# A minibinder against a Halolactibacillus N-acetyltransferase

## The starting design

The target was an N-acetyltransferase from Halolactibacillus, possibly a single domain of it, and the binder was a helical protein of 80 residues. All structures and binding effects described here were computed, and none was measured in a laboratory.

Target sequence: MDIIKATTHKEREDAFSVREAVFINEQGVDASIERDALDDTATHIIGYINQSPVACLRFTSYSQAAKVQRMAVIKAHREEGLGKKLMLEAEVHMKQAGFTKSILHAQTHAAGFYQQLGYTKVSKPFLEANIAHVAMEKNL

Starting binder sequence: SERERFERVILRYARALRRRGQLAAIVARIEQFDTPETRRIGEAVRRGDLEGFARDYAAMLPSEDPEENADLARQMEAAL

This is the structural model for those sequences.
């Protein structure tokens, strides 16, 4: 998988196409709220296989940390370790941008995935979008 | 037990989400992290086994602190 930071309109639209497939079409998120104003200032990280976009995330400045949101891998490519590869490359870009901490809200059943990447839990569990989440962070 | 109480709350919550047409979306979000555990959860819902779903999801308790799990259960009950 080739992983890049989006710098062109096409590359940004590729990130949005992965989000549409996963969040809108698969998960039923309302299209009117899936994209938001943070997309204009976020750094978008995209993964490609054979020039086809298959994975994405975005990160934004939140206080002095990079907040990771919209992490998605298309269904056909799950179980291939692509989420881990995407996160590790995104952390390189976070460091290059000057961030010393990464934060995210993990679904509680996925906390182990982020723990293997060096994240630790920093909140009690809470409901967000009808499913249990926990806040996690990692020093970069 | 704490797990059995949590399981009963999850079952009630899952039934409420199904009535609202929201359960399939929740399962799709869970299955985004594809493991034997999340596959079992998704398969249970697709075959209509909400008791199995609640049992398997409860087995993945979100915290080692029982009070945090109880607090999450209260949040689920408040959302019924």
């Amino acid at each position: 998988m080739d992983i890049i930071k989006a710098t062109t309109h096409k590359e940004r639209e590729d990130a949005f196409s992965v989000r549409e497939a996963v969040f809108i079409n698969e998960q039923g998120v309302d299209a009117s709220i899936e994209r938001d104003a943070l997309d204009d200032t976020a750094t978008h990280i995209i993964g490609y296989i054979n020039q086809s976009p298959v994975a994405c995330l975005r990160f934004t400045s939140y206080s002095q940390a990079a907040k990771v949101q919209r992490m998605a891998v298309i269904k056909a490519h799950r179980e291939e370790g692509l989420g881990k590869k995407l996160m590790l490359e995104a952390e390189v870009h976070m460091k290059q941008a000057g961030f010393t901490k990464s934060i995210l809200h993990a679904q509680t059943h996925a906390a182990g995935f982020y723990q293997q990447l060096g994240y630790t839990k920093v909140s009690k569990p809470f409901l967000e979008a009808n499913i249990a989440h926990v806040a996690m962070e990692k020093n970069l | 037990s704490e797990r059995e109480r949590f399981e009963r709350v999850i079952l009630r919550y899952a039934r409420a989400l199904r009535r609202r047409g929201q359960l399939a979306a929740i399962v799709a979000r869970i299955e985004q992290f594809d493991t034997p555990e999340t596959r079992r959860i998704g398969e249970a819902v697709r075959r209509g086994d909400l008791e199995g779903f609640a049992r398997d999801y409860a087995a993945m308790l979100p915290s080692e602190d029982p009070e945090e799990n109880a607090d999450l259960a209260r949040q689920m009950e408040a959302a019924l």

Residues of the target are labelled as such, and all others belong to the binder. Helix 2 lay across the middle of the site, where R29 and I30 made backbone hydrogen bonds to target Q107 and H109, and Q32 bonded to target Q27 and the backbone of target M71. In the following loop, F33 rested against target A110, F113 and Y114.

Y13 and L17 of helix 1 met target N130, while M60 of helix 4 touched target H109. Helix 5 ran along target K124 to L127, with L72, Q75 and M76 gathered around target L127. Salt bridges joined R39 to target E79 and D71 to target K124. Each mutant was built on the best design so far and compared with it.

## Helix 5 and the flanks of the site

E31D/E68K sharply decreased predicted affinity. Position 31 only grazed target R78 before and after, and K68 lay against target K124 and P125 as E68 had. The charge reversal put a lysine beside a lysine, which may have been repulsive. The backbone hydrogen bonds of R29 and I30 also disappeared.

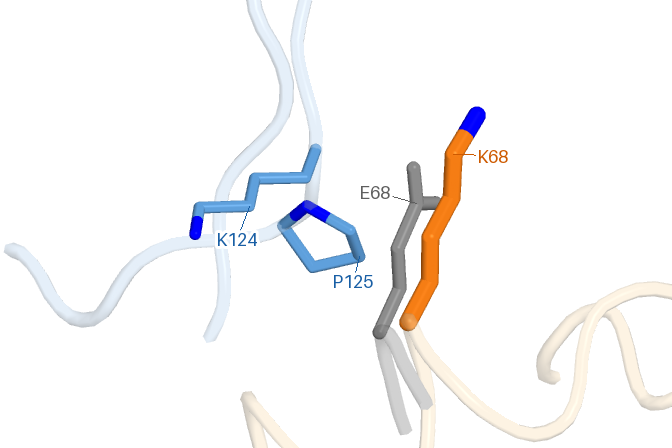
E68K beside target K124 and P125, with the old side chain in gray, the new one in orange and target residues in blue, as in all close-ups. Here and below, any dashes link polar atoms that lie close in one sampled model; a bond that most other predictions lack is treated as absent in the text.

T35Y/D71E was much less likely to bind, by the model. T35 had made no stable contact, and the tyrosine merely brushed target H109 and F113. E71 kept the negative charge but lost the salt bridge to target K124, and Y13 lost its bond to the backbone of target N130. The added bulk apparently bought little to offset these losses.

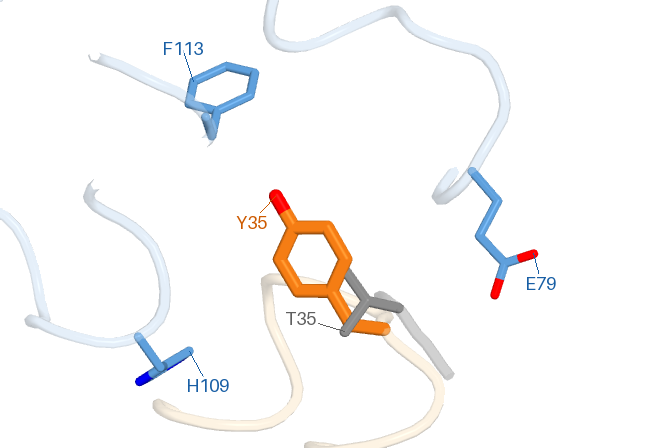
T35Y with target E79, H109 and F113.

With Y57M/E68Y, predicted affinity fell steeply. Y57 in helix 4 had lightly touched target T108, H109, I131 and A132, whereas methionine held no lasting contact. Y68 kept the packing on target K124 and P125, but R29 lost its backbone bond to target Q107. The ring at 57 may have helped seat the binder, although the two edits could not be separated.

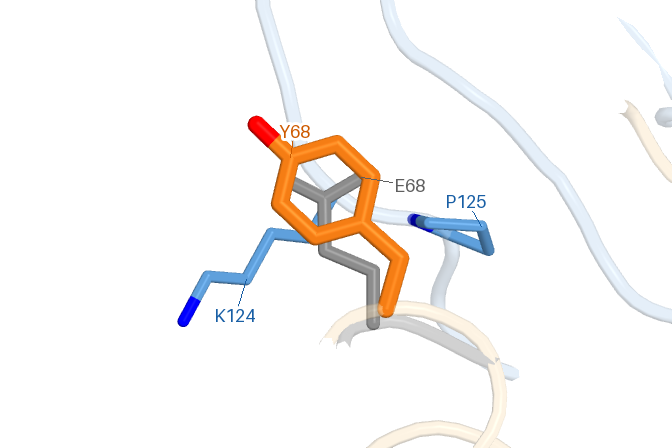
E68Y next to target K124 and P125.

## Helix 2 and its neighbours

Q32S/R39E decreased predicted affinity. Serine still bonded to target Q27 but no longer reached the backbone of target M71. In helix 3, E39 gave up the salt bridge with target E79, as expected when both partners are acidic. The backbone bond from R29 to target Q107 was lost too.

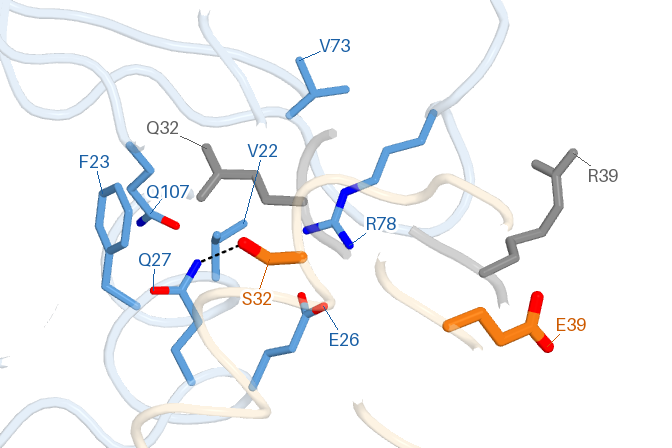
Q32S/R39E with target V22, F23, E26, Q27, V73, R78 and Q107.

E31D/T35S was less likely to bind, by the model. Position 31 remained at the fringe of target R78, and neither threonine nor serine at 35 held a contact, so the contacts did not explain the result. Aspartate favors helices less than glutamate does, and an effect on helix 2 itself was possible.

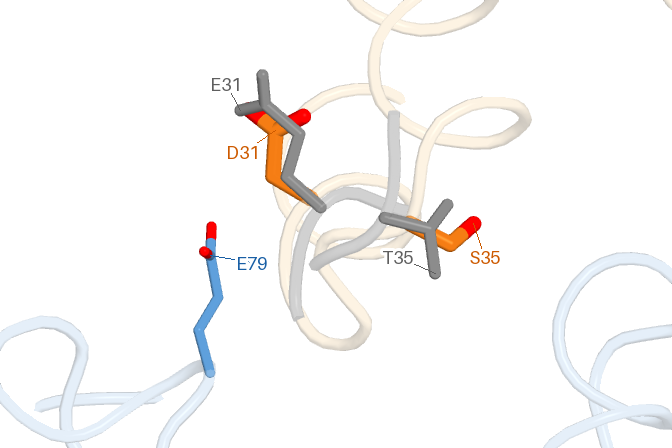
E31D/T35S shown with target E79.

R29Y/I30R produced a large decrease in predicted affinity. Y29 lay against target Q27 and Q107 but lacked the arginine's hydrogen bonds and its packing on target A129 and I131. R30 only skimmed target Q107 and H109, without the backbone bond of I30, and Q32 lost its hydrogen bonds as well. The new side chains probably kept helix 2 from settling closely into the site.

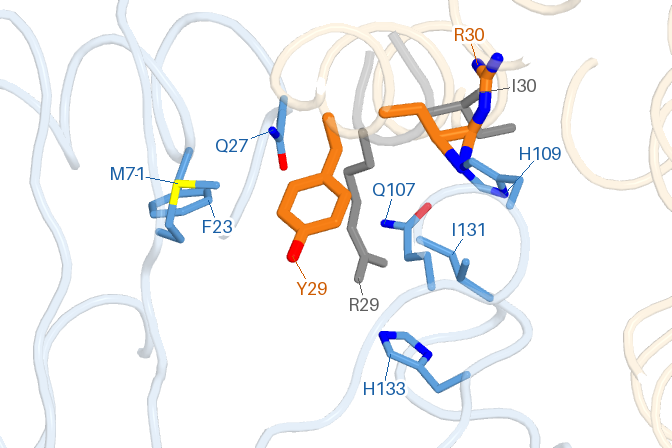
R29Y/I30R among target F23, Q27, M71, Q107, H109, I131 and H133.

A25T/I26T increased predicted affinity. A25 had scarcely reached target Q27, whereas T25 formed a hydrogen bond to its backbone. T26 preserved the isoleucine's packing on target N130 and I131 with a smaller, more polar side chain. The new bond was a plausible source of the gain, and both threonines were carried forward in the best design so far.

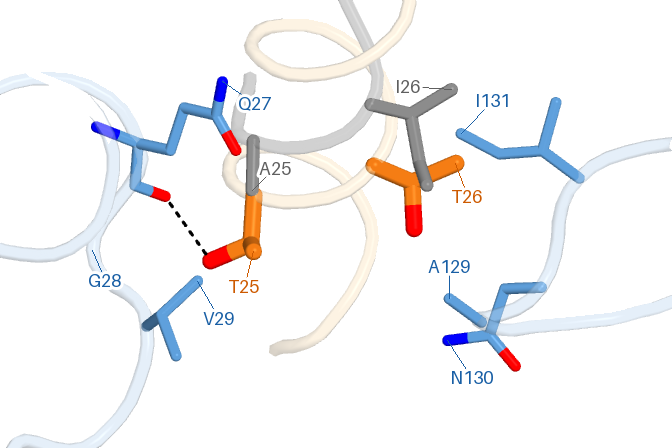
A25T/I26T with target Q27, G28, V29, A129, N130 and I131.

R29N/M76Y was far less likely to bind, by the model, which could not place it on the target with confidence. R29 had packed on target Q27 and I131, and M76 on target L127. Asparagine was probably too short to take over from the arginine, but without a reliable structure a contribution from Y76 could not be excluded.

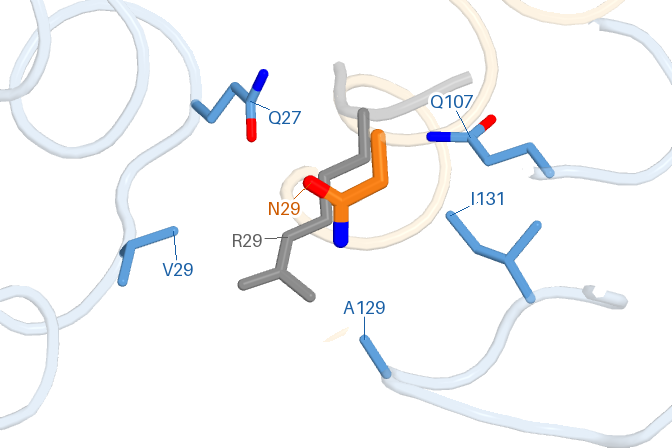
R29N, laid onto the earlier design's pose, with target Q27, V29, Q107, A129 and I131.

## Around target Q27, L127 and N130

L17T/M60A lowered predicted affinity. T17 still touched target N130, but alanine at 60 lost the methionine's packing on target H109. The hydrogen bonds around target N130 were rearranged: Y13 let go of its backbone while keeping a bond to the residue, and Q22 gained one. These polar contacts seemed not to make up for trimming the hydrophobic side chains.

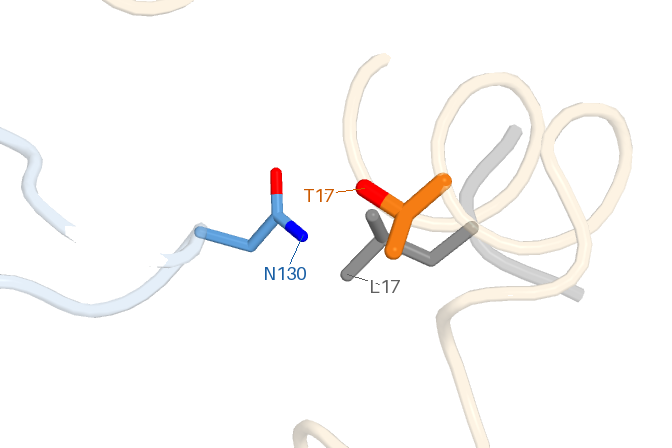
L17T beside target N130.

For A28Y/Q75V, the decrease in predicted affinity was large. Y28 packed on target Q27 as alanine had. V75 stayed against target F126 and L127 but, having no amide, lost the hydrogen bond to the backbone of target L127. Elsewhere, Q32 and Y57 lost their bonds to the backbones of target M71 and A132, and a new salt bridge from E68 to target K121 did not rescue the mutant.

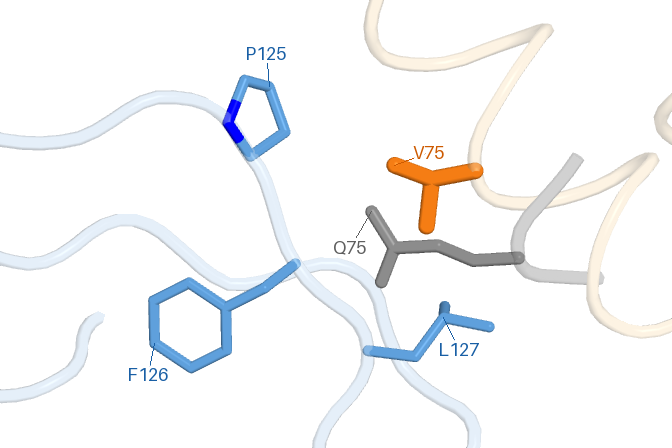
Q75V with target P125, F126 and L127.

Q32F/M76L was less likely to bind, by the model. Phenylalanine exchanged the glutamine's hydrogen bonds for packing on target V22, A72 and R78, while L76 kept contact with target L127. Y13, T26 and L72 each lost some packing. The site could evidently hold a ring at 32, but one with no polar group may have been a poor trade.

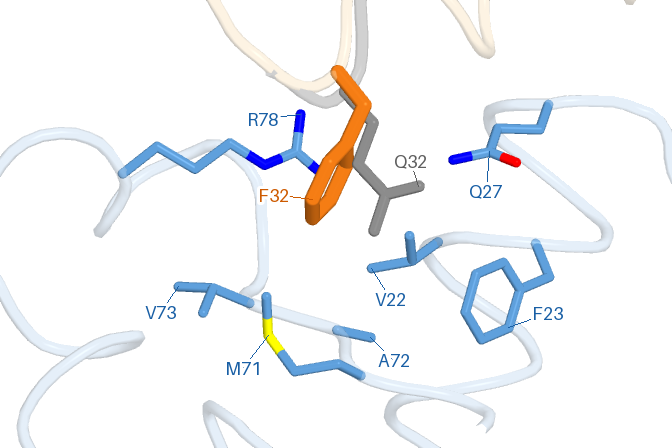
Q32F among target V22, F23, Q27, M71, A72, V73 and R78.

Y13F/D71N raised predicted affinity. F13 retained the packing on target L127 and N130 and gave up the tyrosine's bond to the backbone of target N130. D71 had by this stage no salt bridge and, like its replacement, only brushed target P125. No new contact accounted for the gain, though a hydroxyl and a charge may have been costly to shield from water. Both edits joined the best design so far.

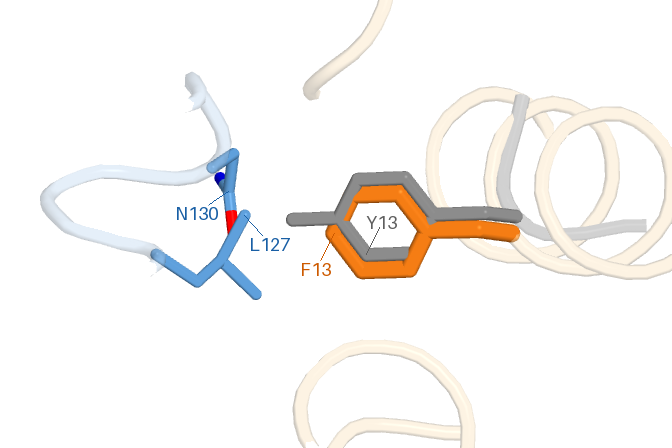
Y13F against target L127 and N130.

F13L/T25A decreased predicted affinity. Leucine lost the ring's packing on target L127 and hardly reached target N130, and T26 also slipped off target N130. Restoring alanine at 25 removed the bond to the backbone of target Q27. The result was consistent with useful roles for both the ring and the threonine, without isolating either.

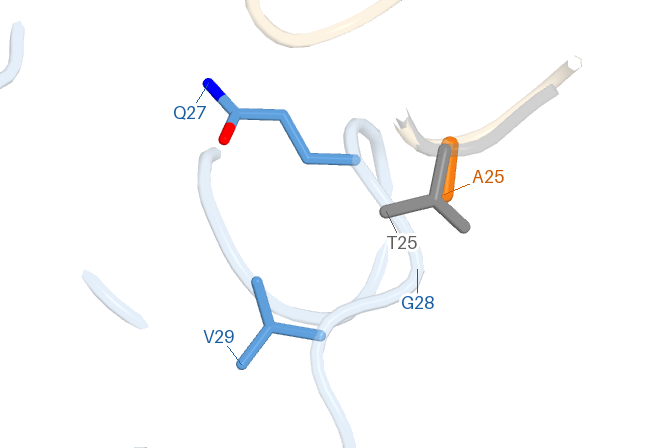
T25A with target Q27, G28 and V29.

## The end of helix 2 and helices 4 and 5

F33Q/L72K was much less likely to bind, by the model, and yielded no trustworthy placement on the target. F33 had rested on target Q107 and A110, and L72 on target F126, L127 and A132. A lysine would be expected to suit that hydrophobic patch poorly, since its charge would have no partner there.

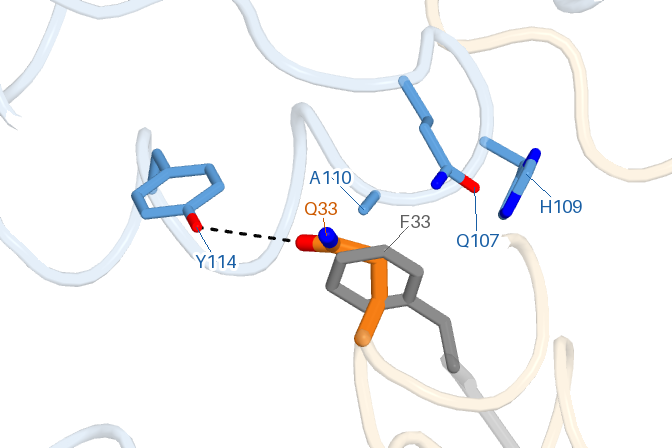
F33Q with target Q107, H109, A110 and Y114.

Q32D/N71V reduced predicted affinity. Aspartate formed a salt bridge with target R78, but it lost the glutamine's hydrogen bonds and sat near the like charge of target E26. V71 remained only marginally in touch with target P125. The mixed charges around position 32 probably made it a poor place for an acid.

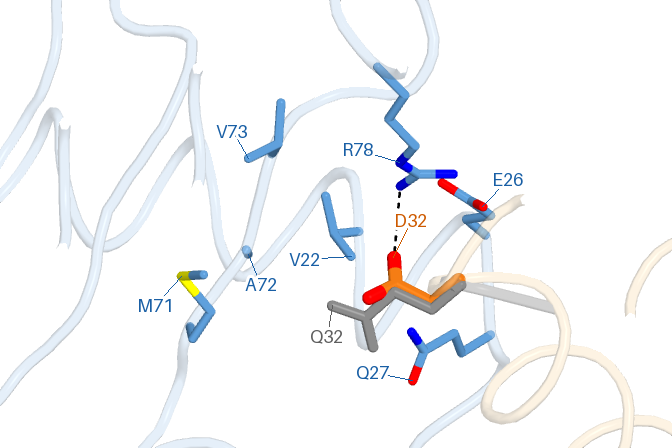
Q32D among target V22, E26, Q27, M71, A72, V73 and R78.

Predicted affinity dropped sharply with Y57E/E67Q. E57 bonded to target H109 in place of the tyrosine's bond to the backbone of target A132, and I30 lost its own backbone bond to target H109. Q67 gave up only a glancing contact with target K124. Together with the methionine mutant, this suggested that the tyrosine at 57 was hard to replace.

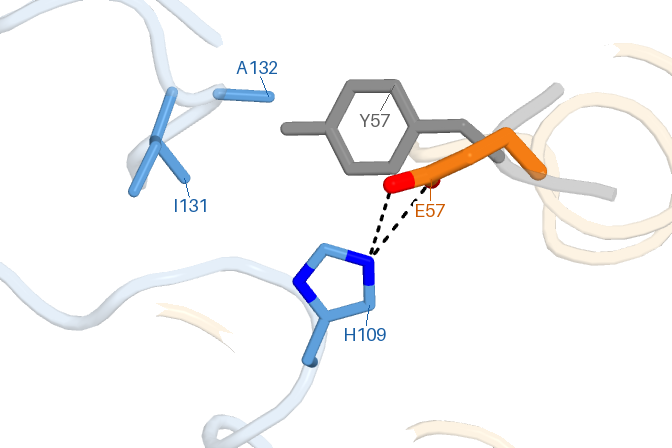
Y57E with target H109, I131 and A132.

Q32Y/F33Q was more likely to bind, by the model. Y32 gave up the glutamine's hydrogen bonds, packed on target V22 and R78, and bonded to the backbone of target V73, which phenylalanine had not done. Q33 lay against target H109 and A110, where F33 had touched target Q107 and A110. Its tolerance here pointed to L72K as the likelier cause of the decrease with F33Q/L72K. Both edits were kept in the best design so far.

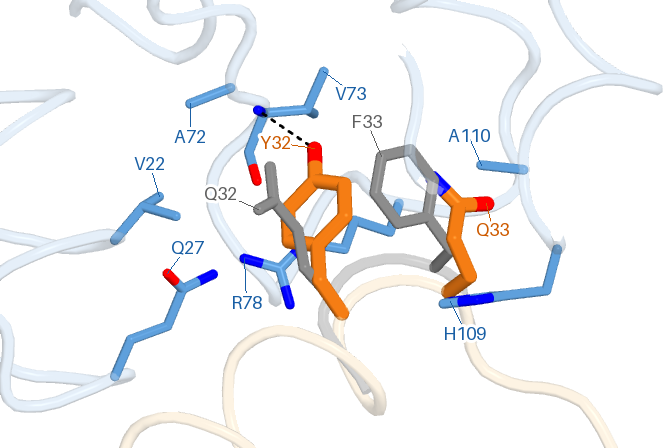
Q32Y/F33Q with target V22, Q27, A72, V73, R78, H109 and A110.

E68W/M76F left predicted affinity essentially unchanged and was not carried forward. W68 packed on target K124 and P125 and F76 on target L127, as their predecessors had, while P62 gained contact with target P125. Both positions appeared to have room for a ring, which suggested that bulk alone had not caused the earlier decreases involving E68Y and M76Y.

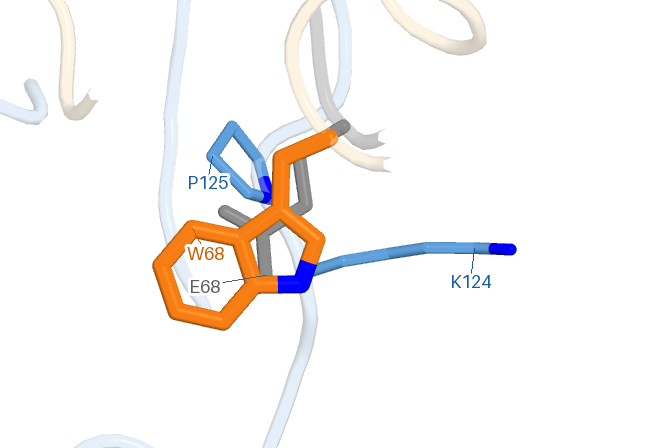
E68W beside target K124 and P125.

## The resulting design

The best design overall carried Y13F/A25T/I26T/Q32Y/F33Q/D71N. Its predicted affinity was far higher than that of the starting design, and its interface was modelled with confidence.

Final binder sequence: SERERFERVILRFARALRRRGQLATTVARIEYQDTPETRRIGEAVRRGDLEGFARDYAAMLPSEDPEENANLARQMEAAL

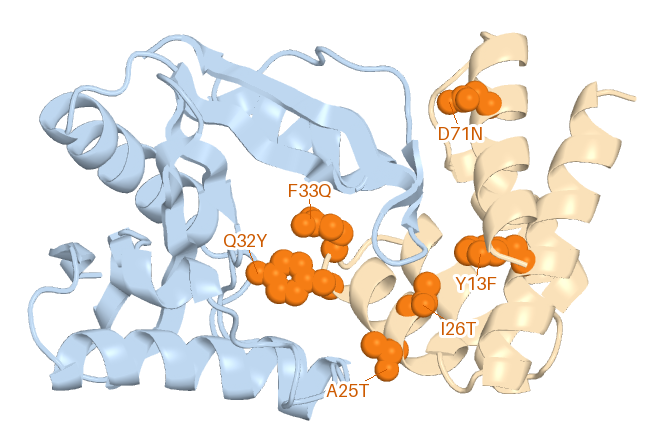
The whole final complex, with the target in pale blue, the binder in pale orange and side chains that differ from the start as orange spheres.

## What the target asks of a binder

Because edits came in pairs, preferences at single positions remained inferences. The predictions favored a closely seated helix 2, with the long R29 against target Q27 and I131, hydrophobic I30 on target H109, and the backbones of both bonded to target Q107 and H109. They also favored side chains that hydrogen bond to the target's backbone: T25 to target Q27 and G28, Y32 to target V73, Y57 to target A132 and Q75 to target L127. At 32, a ring bearing a hydroxyl appeared to suit the site best.

Around these, the predictions favored hydrophobic packing, with F13 on target L127 and N130, L17 on target N130, M60 on target H109 and L72 on target F126 and A132. Neutral polar residues were accepted at 26, 33 and 71, and large rings at 68 and 76 brought no evident gain. The predictions weighed against replacing R29, I30 or Y57, shrinking the side chains at 13 or 60, removing the polar groups at 25 or 75, and placing an acid at 32 or 39 or a lysine at 68 or 72.